The target is ATP synthase subunit delta from Alphaproteobacteria, possibly a single domain of it: MEEKIQVSSEVSRRYAKALFAIVKESSLEQKITKEIKELLKVFGENKEFNKLFNSPVLSSKNQIKLIDNLFSYRDSKLKKIKVSKNIFFYFKVLASNGKLKILIDSLYNFNNMIKLMQQEINVNVISAIPINETVMENINSILKGKTKKKINLSTVVDRSIIGGIILQTGSNLIDASLRSKILKINNVIKGAN

The starting binder is a 63-residue minibinder: MRRRSSSSRRRRLRRRRRRLRRRLYRIFLEENGGDGELTPAEERVLEILLEAVMEDEEEELED

Structure prediction before any mutation:
Amino acid sequence: MEEKIQVSSEVSRRYAKALFAIVKESSLEQKITKEIKELLKVFGENKEFNKLFNSPVLSSKNQIKLIDNLFSYRDSKLKKIKVSKNIFFYFKVLASNGKLKILIDSLYNFNNMIKLMQQEINVNVISAIPINETVMENINSILKGKTKKKINLSTVVDRSIIGGIILQTGSNLIDASLRSKILKINNVIKGAN
Amino acid sequence: MRRRSSSSRRRRLRRRRRRLRRRLYRIFLEENGGDGELTPAEERVLEILLEAVMEDEEEELED
Repeated sequence: MEEKIQVSSEVSRRYAKALFAIVKESSLEQKITKEIKELLKVFGENKEFNKLFNSPVLSSKNQIKLIDNLFSYRDSKLKKIKVSKNIFFYFKVLASNGKLKILIDSLYNFNNMIKLMQQEINVNVISAIPINETVMENINSILKGKTKKKINLSTVVDRSIIGGIILQTGSNLIDASLRSKILKINNVIKGAN
Repeated sequence: MRRRSSSSRRRRLRRRRRRLRRRLYRIFLEENGGDGELTPAEERVLEILLEAVMEDEEEELED
């Protein structure tokens, strides 16, 4: 189940910003971005990671042990997921501060920061009925005017919503300025997600 | 609105920063085999992550 309307915690965004800065300063953007996408695929295909990272009984020491058991940045004779050194250290810092519960969300936030840096924003438009081109142009214009970036719109018809439209960017991140414009477009749609 | 002496608050944050930095430094050294010093690139990564930890902890203290 996706958490479409969940507000990413400020903690998750804070750590994702740090990872983003590390990537930008090290010139390893393409390599680390690819690794993070692969990690998120593994986490999505294997719900055990969510259970492990969100366990309420994990102490910081046990969180560190969990990272050491699951990941490595060196070739290992054990069955571990190999990640770059910077990603491994990032996970260890999260564990040492008791923050494994935001690990997966922070990687989603990182991905969205990368997309924003590339000056393109993907927006999924969900509506009860097909949206004509005029409405699409209005949505594009409003979002482009606020963000000053290229907007890639895609549409999905979901007849289960009562009416209006739902704008969704990325999996679980909405820029505060973009959120204001989305709410204005959406008008009064409640509880859809 | 809670107010604290800025001089006292800065001292506590500096002590906490040093303690946190030492902890993170040790964690990174253990991954390198426990010996030597961090490279300049590793120290840069440590400093960036330390700032995030400090901001996180500062918010908790305000609450």

The site is mostly helical. One stretch of the target supplies Arg14, Tyr15, Ala18, Ala21, Ile22 and Glu25. Another supplies Lys85, Phe88, Phe89, Tyr90, Lys92, Val93, Ser96, Asn97 and Lys99, and a loop adds Tyr73 and Arg74. The binder meets this surface with two helices.

Every structure and outcome here is computed, and none has been confirmed by experiment. Each round edits the parent, meaning the best binder so far, and is judged against it.

Round 1. Does predicted binding survive E31R/R44E intact?

Result: No, it weakens, and the parent stays. In the first helix, binder Glu31 forms a salt bridge with target Lys92 but lies near the like-charged Asp68. Arginine reverses this, pairing with Asp68 and facing Lys92, and keeps a backbone hydrogen bond to target Tyr73 while losing the one to Arg74. In the second helix, Arg44 pairs with target Glu25, whereas Glu44 sets acid beside acid. That uncompensated repulsion is a plausible cause, but the edits are not tested apart.

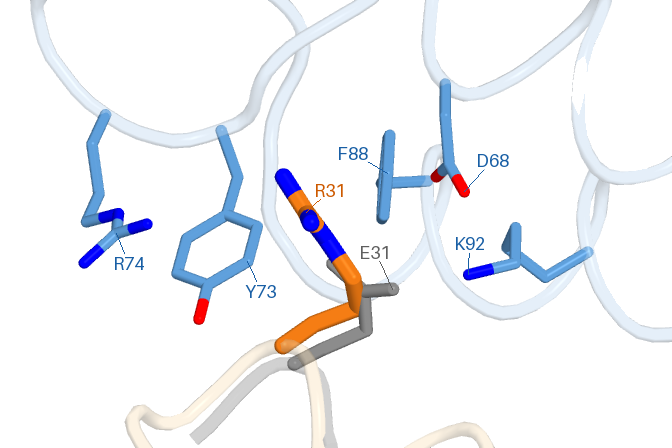
E31R near target Asp68, Tyr73 and Lys92, with the old side chain in gray, the new one in orange and target residues in blue. Only one of the repeated predictions is pictured each time, with dashes for its possible hydrogen bonds; only those that persist from model to model count as bonds in the text.

Round 2. Does R23K favour or disfavour binding in the model?

Result: It does neither, so the edit is dropped. Arg23, in the binder's first helix, hydrogen-bonds to target Asn97. Lysine instead rests against target Ser96 and bonds to its backbone. Both side chains are long hydrogen-bond donors, and one polar contact seems to stand in for the other.

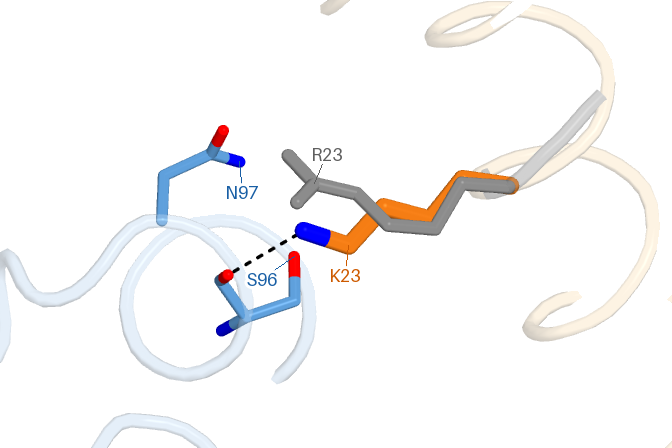
R23K with target Ser96 and Asn97.

Round 3. Is the E55K variant predicted to retain, exceed or fall short of the parent's binding?

Result: It retains it, and the parent is unchanged. Glu55, in the second helix, forms a salt bridge with target Arg14, which lysine only grazes. Binder Asp56 and Glu59 also pair with Arg14 in the parent, which may be why this acid can be spared.

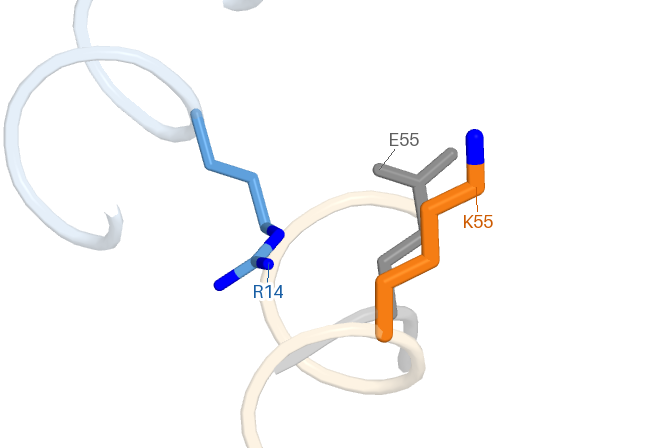
E55K beside target Arg14.

Round 4. A colleague expects N32Q to bind more poorly than the parent. Does the prediction agree?

Result: No, predicted binding is comparable, and Asn32 stays. This first-helix residue hydrogen-bonds to target Lys85. Glutamine, longer by one carbon, loses that bond and merely brushes target Tyr73, Arg74, Lys85 and Phe89. The bond appears to contribute little.

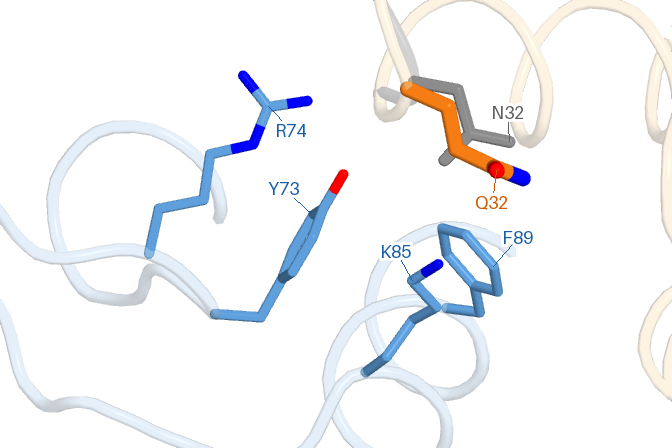
N32Q among target Tyr73, Arg74, Lys85 and Phe89.

Round 5. Does modelled binding come through L20N/E42D intact?

Result: Yes, and it improves, making this variant the parent. Leu20, in the first helix, has only a glancing contact with target Asn97, and Asn20 has no lasting contact at all. In the second helix, the shorter Asp42 preserves the salt bridge that Glu42 makes with target Lys85. Elsewhere, binder Arg23 gains hydrogen bonds to target Ser96, including its backbone, while binder Asn32 loses its bond to Lys85. A small shift in how the binder sits could explain the gain, but neither edit can be credited alone.

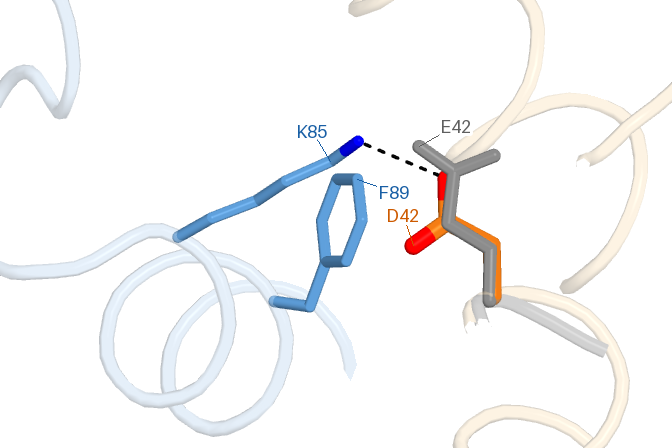
E42D with target Lys85 and Phe89.

Round 6. Is L49E/E59R expected to help or hinder binding?

Result: It greatly hinders predicted binding and is discarded. In the parent's second helix, Leu49 nestles among target Ile22, Tyr90 and Val93, and Glu59 pairs with target Arg14. The variant cannot be placed on the target with confidence, so its contacts are unknown. Burying a carboxylate in a hydrophobic patch is likely to be costly, and Arg59 could also repel Arg14.

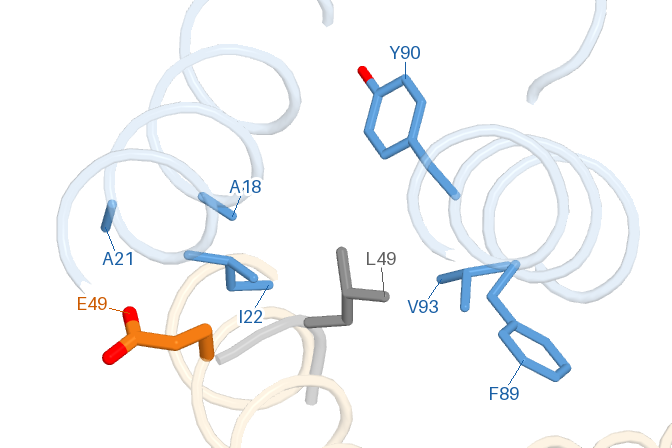
L49E with target Ile22, Tyr90, Val93 and their neighbours.

Round 7. Does L49I/D56K match, exceed or fall short of the parent in predicted binding?

Result: It falls far short, and the parent stays. Again no reliable arrangement of the complex emerges. Binder Asp56, in the second helix, bridges target Arg14 and Lys99 and both touches and hydrogen-bonds to target Tyr15. Lysine would put a positive charge between positive partners. Isoleucine keeps position 49 hydrophobic, but branches closer to the backbone and may fit differently. The Asp56 edit looks more disruptive chemically, though this round cannot divide the blame.

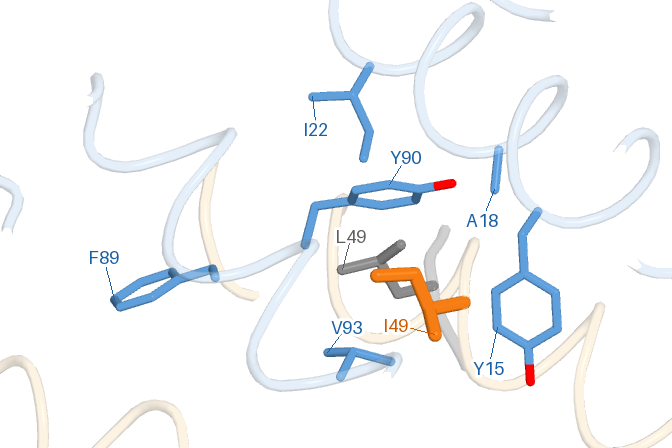
L49I with target Tyr15, Ile22, Tyr90 and Val93.

Round 8. Is a colleague justified in thinking that L29R weakens modelled binding?

Result: No, it is about the same, and Leu29 is kept. Neither leucine nor arginine at this first-helix position makes sustained contact with the target, which probably explains why such different side chains are accepted. The neighbouring binder Phe28 loses contact with target Val93 at no evident cost.

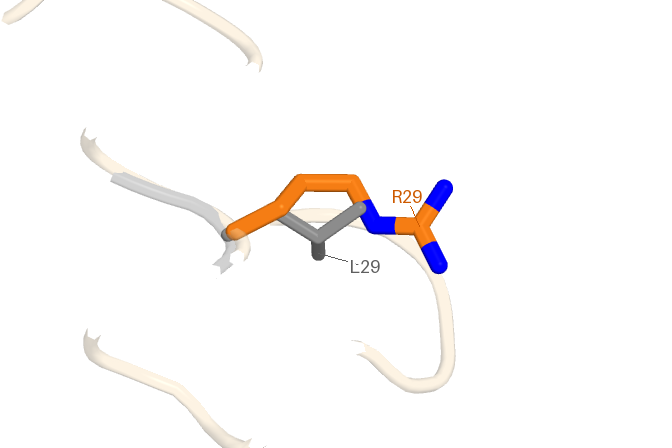
L29R, with no target residue close enough to be drawn.

Round 9. Does computed binding survive E60R?

Result: Yes, intact, though with no gain to carry forward. Glu60, near the end of the second helix, forms a salt bridge with target Lys99, and arginine replaces that attraction with neighbouring like charges. The contacts alone would suggest a penalty. Perhaps flexible side chains near a helix end can keep their charges solvated.

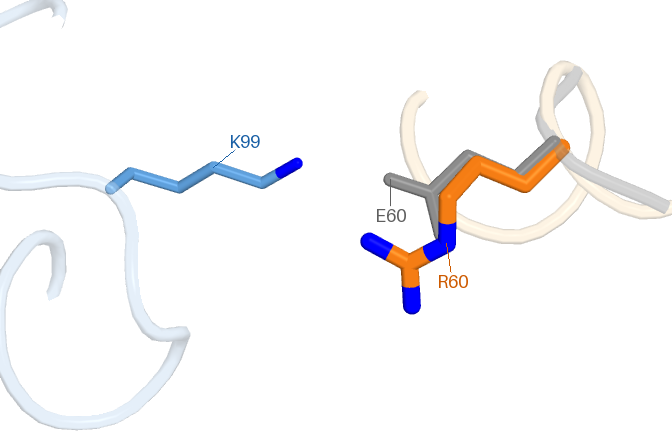
E60R beside target Lys99.

Round 10. Does the prediction count V53I for or against binding?

Result: Neither, so Val53 remains. Valine and isoleucine at this second-helix position both lie against target Tyr15 and Asn97. Binder Asn32 also regains its hydrogen bond to target Lys85. There seems to be room for the extra carbon, but no reward for it.

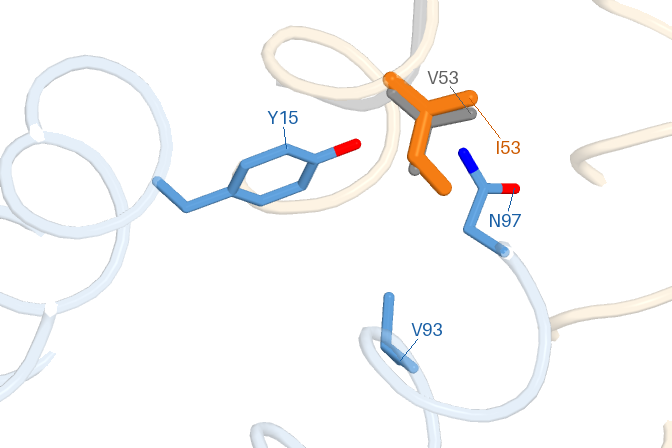
V53I with target Tyr15, Val93 and Asn97.

Round 11. Should E31D/D42E retain, exceed or fall short of the parent's binding, according to the model?

Result: It retains it, and neither edit is adopted. Like Glu31, binder Asp31 pairs with target Lys92, sits near Asp68 and touches Tyr73, Phe88 and Phe89. It adds a backbone hydrogen bond to target Arg74. Binder Glu42 keeps the salt bridge to target Lys85, and Asn32 bonds to that lysine too. The charges are unchanged, which may explain the tie. Undoing E42D without a loss hints that it was not essential in round 5, although E31D could mask a difference.

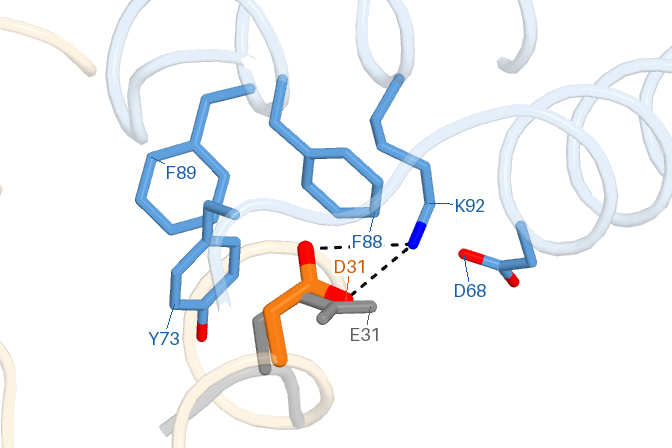
E31D with target Asp68, Tyr73, Phe88, Phe89 and Lys92.

Round 12. A colleague suspects that I27V/N32L binds less well than the parent. Is that what is predicted?

Result: No, the two are comparable, and the parent stands. In the first helix, the smaller Val27 still leans on target Lys92 as Ile27 does. Leu32 reaches target Phe89, where the parent's Asn32 only skims Tyr73, Arg74 and Lys85. Meanwhile binder Phe28 loses touch with target Val93, and binder Glu31 loses its packing against Tyr73. The gains and losses may cancel.

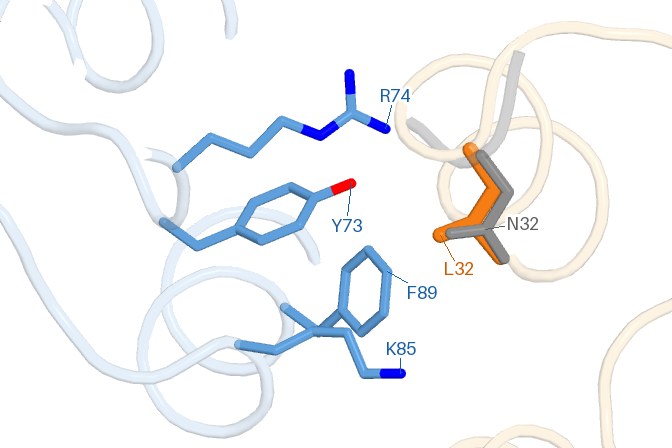
N32L near target Tyr73, Arg74, Lys85 and Phe89.

Round 13. Does predicted binding withstand L49F/A52D?

Result: No, it weakens severely, and both edits are rejected. No trustworthy binding position is found. In the parent, Leu49 fits among target Ile22, Tyr90 and Val93, and Ala52, a turn further on, sits against target Tyr15. Phenylalanine may be too bulky, while aspartate brings charge and size to a close nonpolar contact. Every Leu49 variant so far fares very badly, but each carries a second edit that could be responsible.

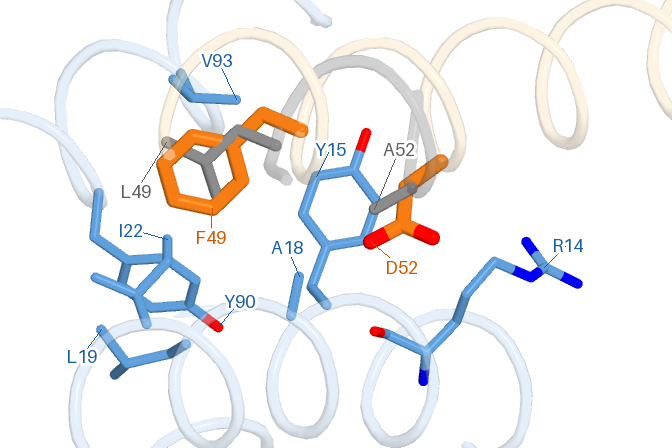
L49F/A52D with target Tyr15, Ala18, Ile22, Tyr90 and Val93.

Round 14. Does E31I favour or disfavour computed binding?

Result: It favours it, and the variant becomes the parent. Binder Ile31 gives up the salt bridge to target Lys92 but also removes the like-charge encounter with Asp68. It keeps the backbone hydrogen bond to target Tyr73 and fits against Tyr73, Phe88, Phe89 and Lys92. Binder Asp42 and Val45 now reach Phe89 as well, and Asn32 again bonds to target Lys85.

Glutamate, aspartate and arginine at position 31 each meet a like charge on one side or the other. Isoleucine avoids that conflict and suits the aromatic rings, which is the likely reason this single edit helps.

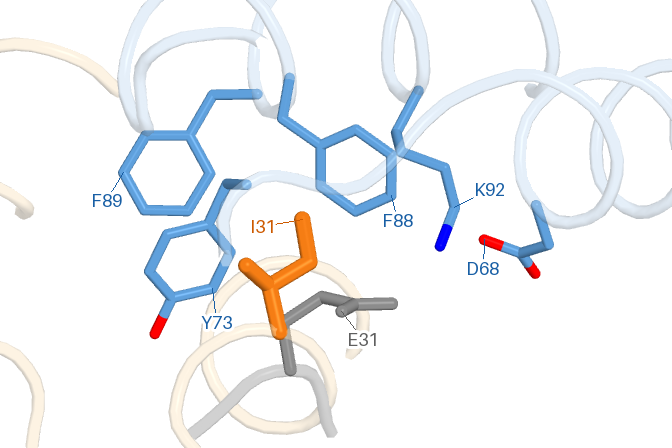
E31I among target Asp68, Tyr73, Phe88, Phe89 and Lys92.

Round 15. Is E62A expected to keep, surpass or fall below the parent's binding?

Result: It keeps it, and the edit is not taken up. Position 62 lies at the far end of the binder's second helix, where neither glutamate nor alanine has a persistent partner on the target. Removing the charge presumably leaves the interface undisturbed.

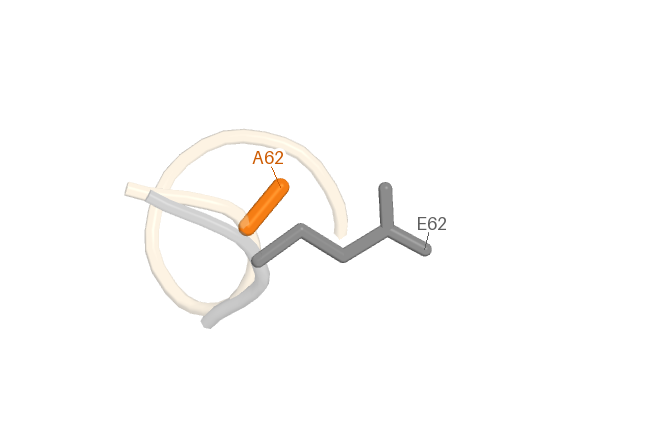
E62A, with no target residue near enough to be shown.

Round 16. Would you agree with a colleague that L46V lowers predicted binding?

Result: No, it is comparable, so Leu46 stays. Leucine at this second-helix position has no regular target contact, whereas valine meets target Phe89. Binder Leu24 and Ile27 also gain contact with Phe89, and binder Phe28 with target Lys85. In exchange, Phe28 loses target Val93, Ile31 loses Lys92 and Asp42 loses Phe89. The packing seems to be redistributed without improving.

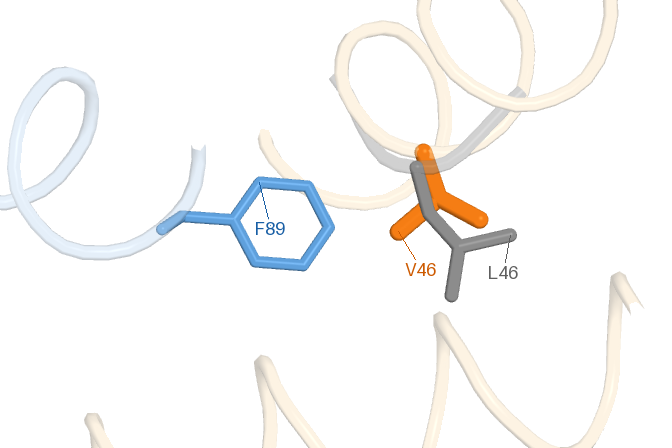
L46V beside target Phe89.

The best design overall comes from round 14 and carries L20N/E31I/E42D. It is predicted to bind better than the starting binder, with a confidently modelled interface: MRRRSSSSRRRRLRRRRRRNRRRLYRIFLEINGGDGELTPADERVLEILLEAVMEDEEEELED

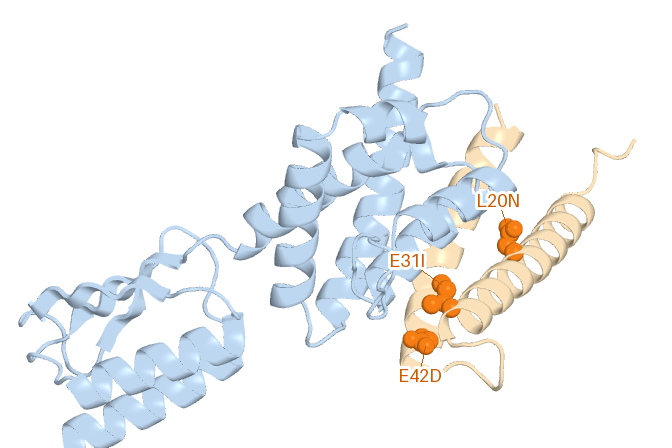
The whole final complex, with the target in pale blue, the binder in pale orange and the side chains that differ from the start as orange spheres.

For this target, the predictions favour a hydrophobic centre with polar contacts around it. On the binder's second helix, Val45, Ile48 and Leu49 cover the patch formed by target Ala18, Ala21, Ile22, Phe89, Tyr90 and Val93, while the small Ala52 meets Tyr15. On the first helix, Leu24, Ile27 and Phe28 cover target Phe89, Lys92 and Val93. At position 31, isoleucine is preferred to a charged residue beside target Tyr73, Phe88 and Phe89, and it is the only improvement traced to a single edit.

Around this centre, the modelled interface favours aspartate at binder position 56 for target Arg14, Tyr15 and Lys99, an acid at 42 for Lys85, a positive residue at 44 for Glu25 and a long hydrogen-bond donor at 23 for Ser96 or Asn97. Positions 29, 32, 46, 53, 55, 60 and 62 tolerate the replacements tried, without gain.

The changes to avoid are replacing Leu49, putting a charge at 52 and reversing the charges at 44, 56 or 59. These cautions all rest on paired edits, so the predictions do not establish the cost of any one alone.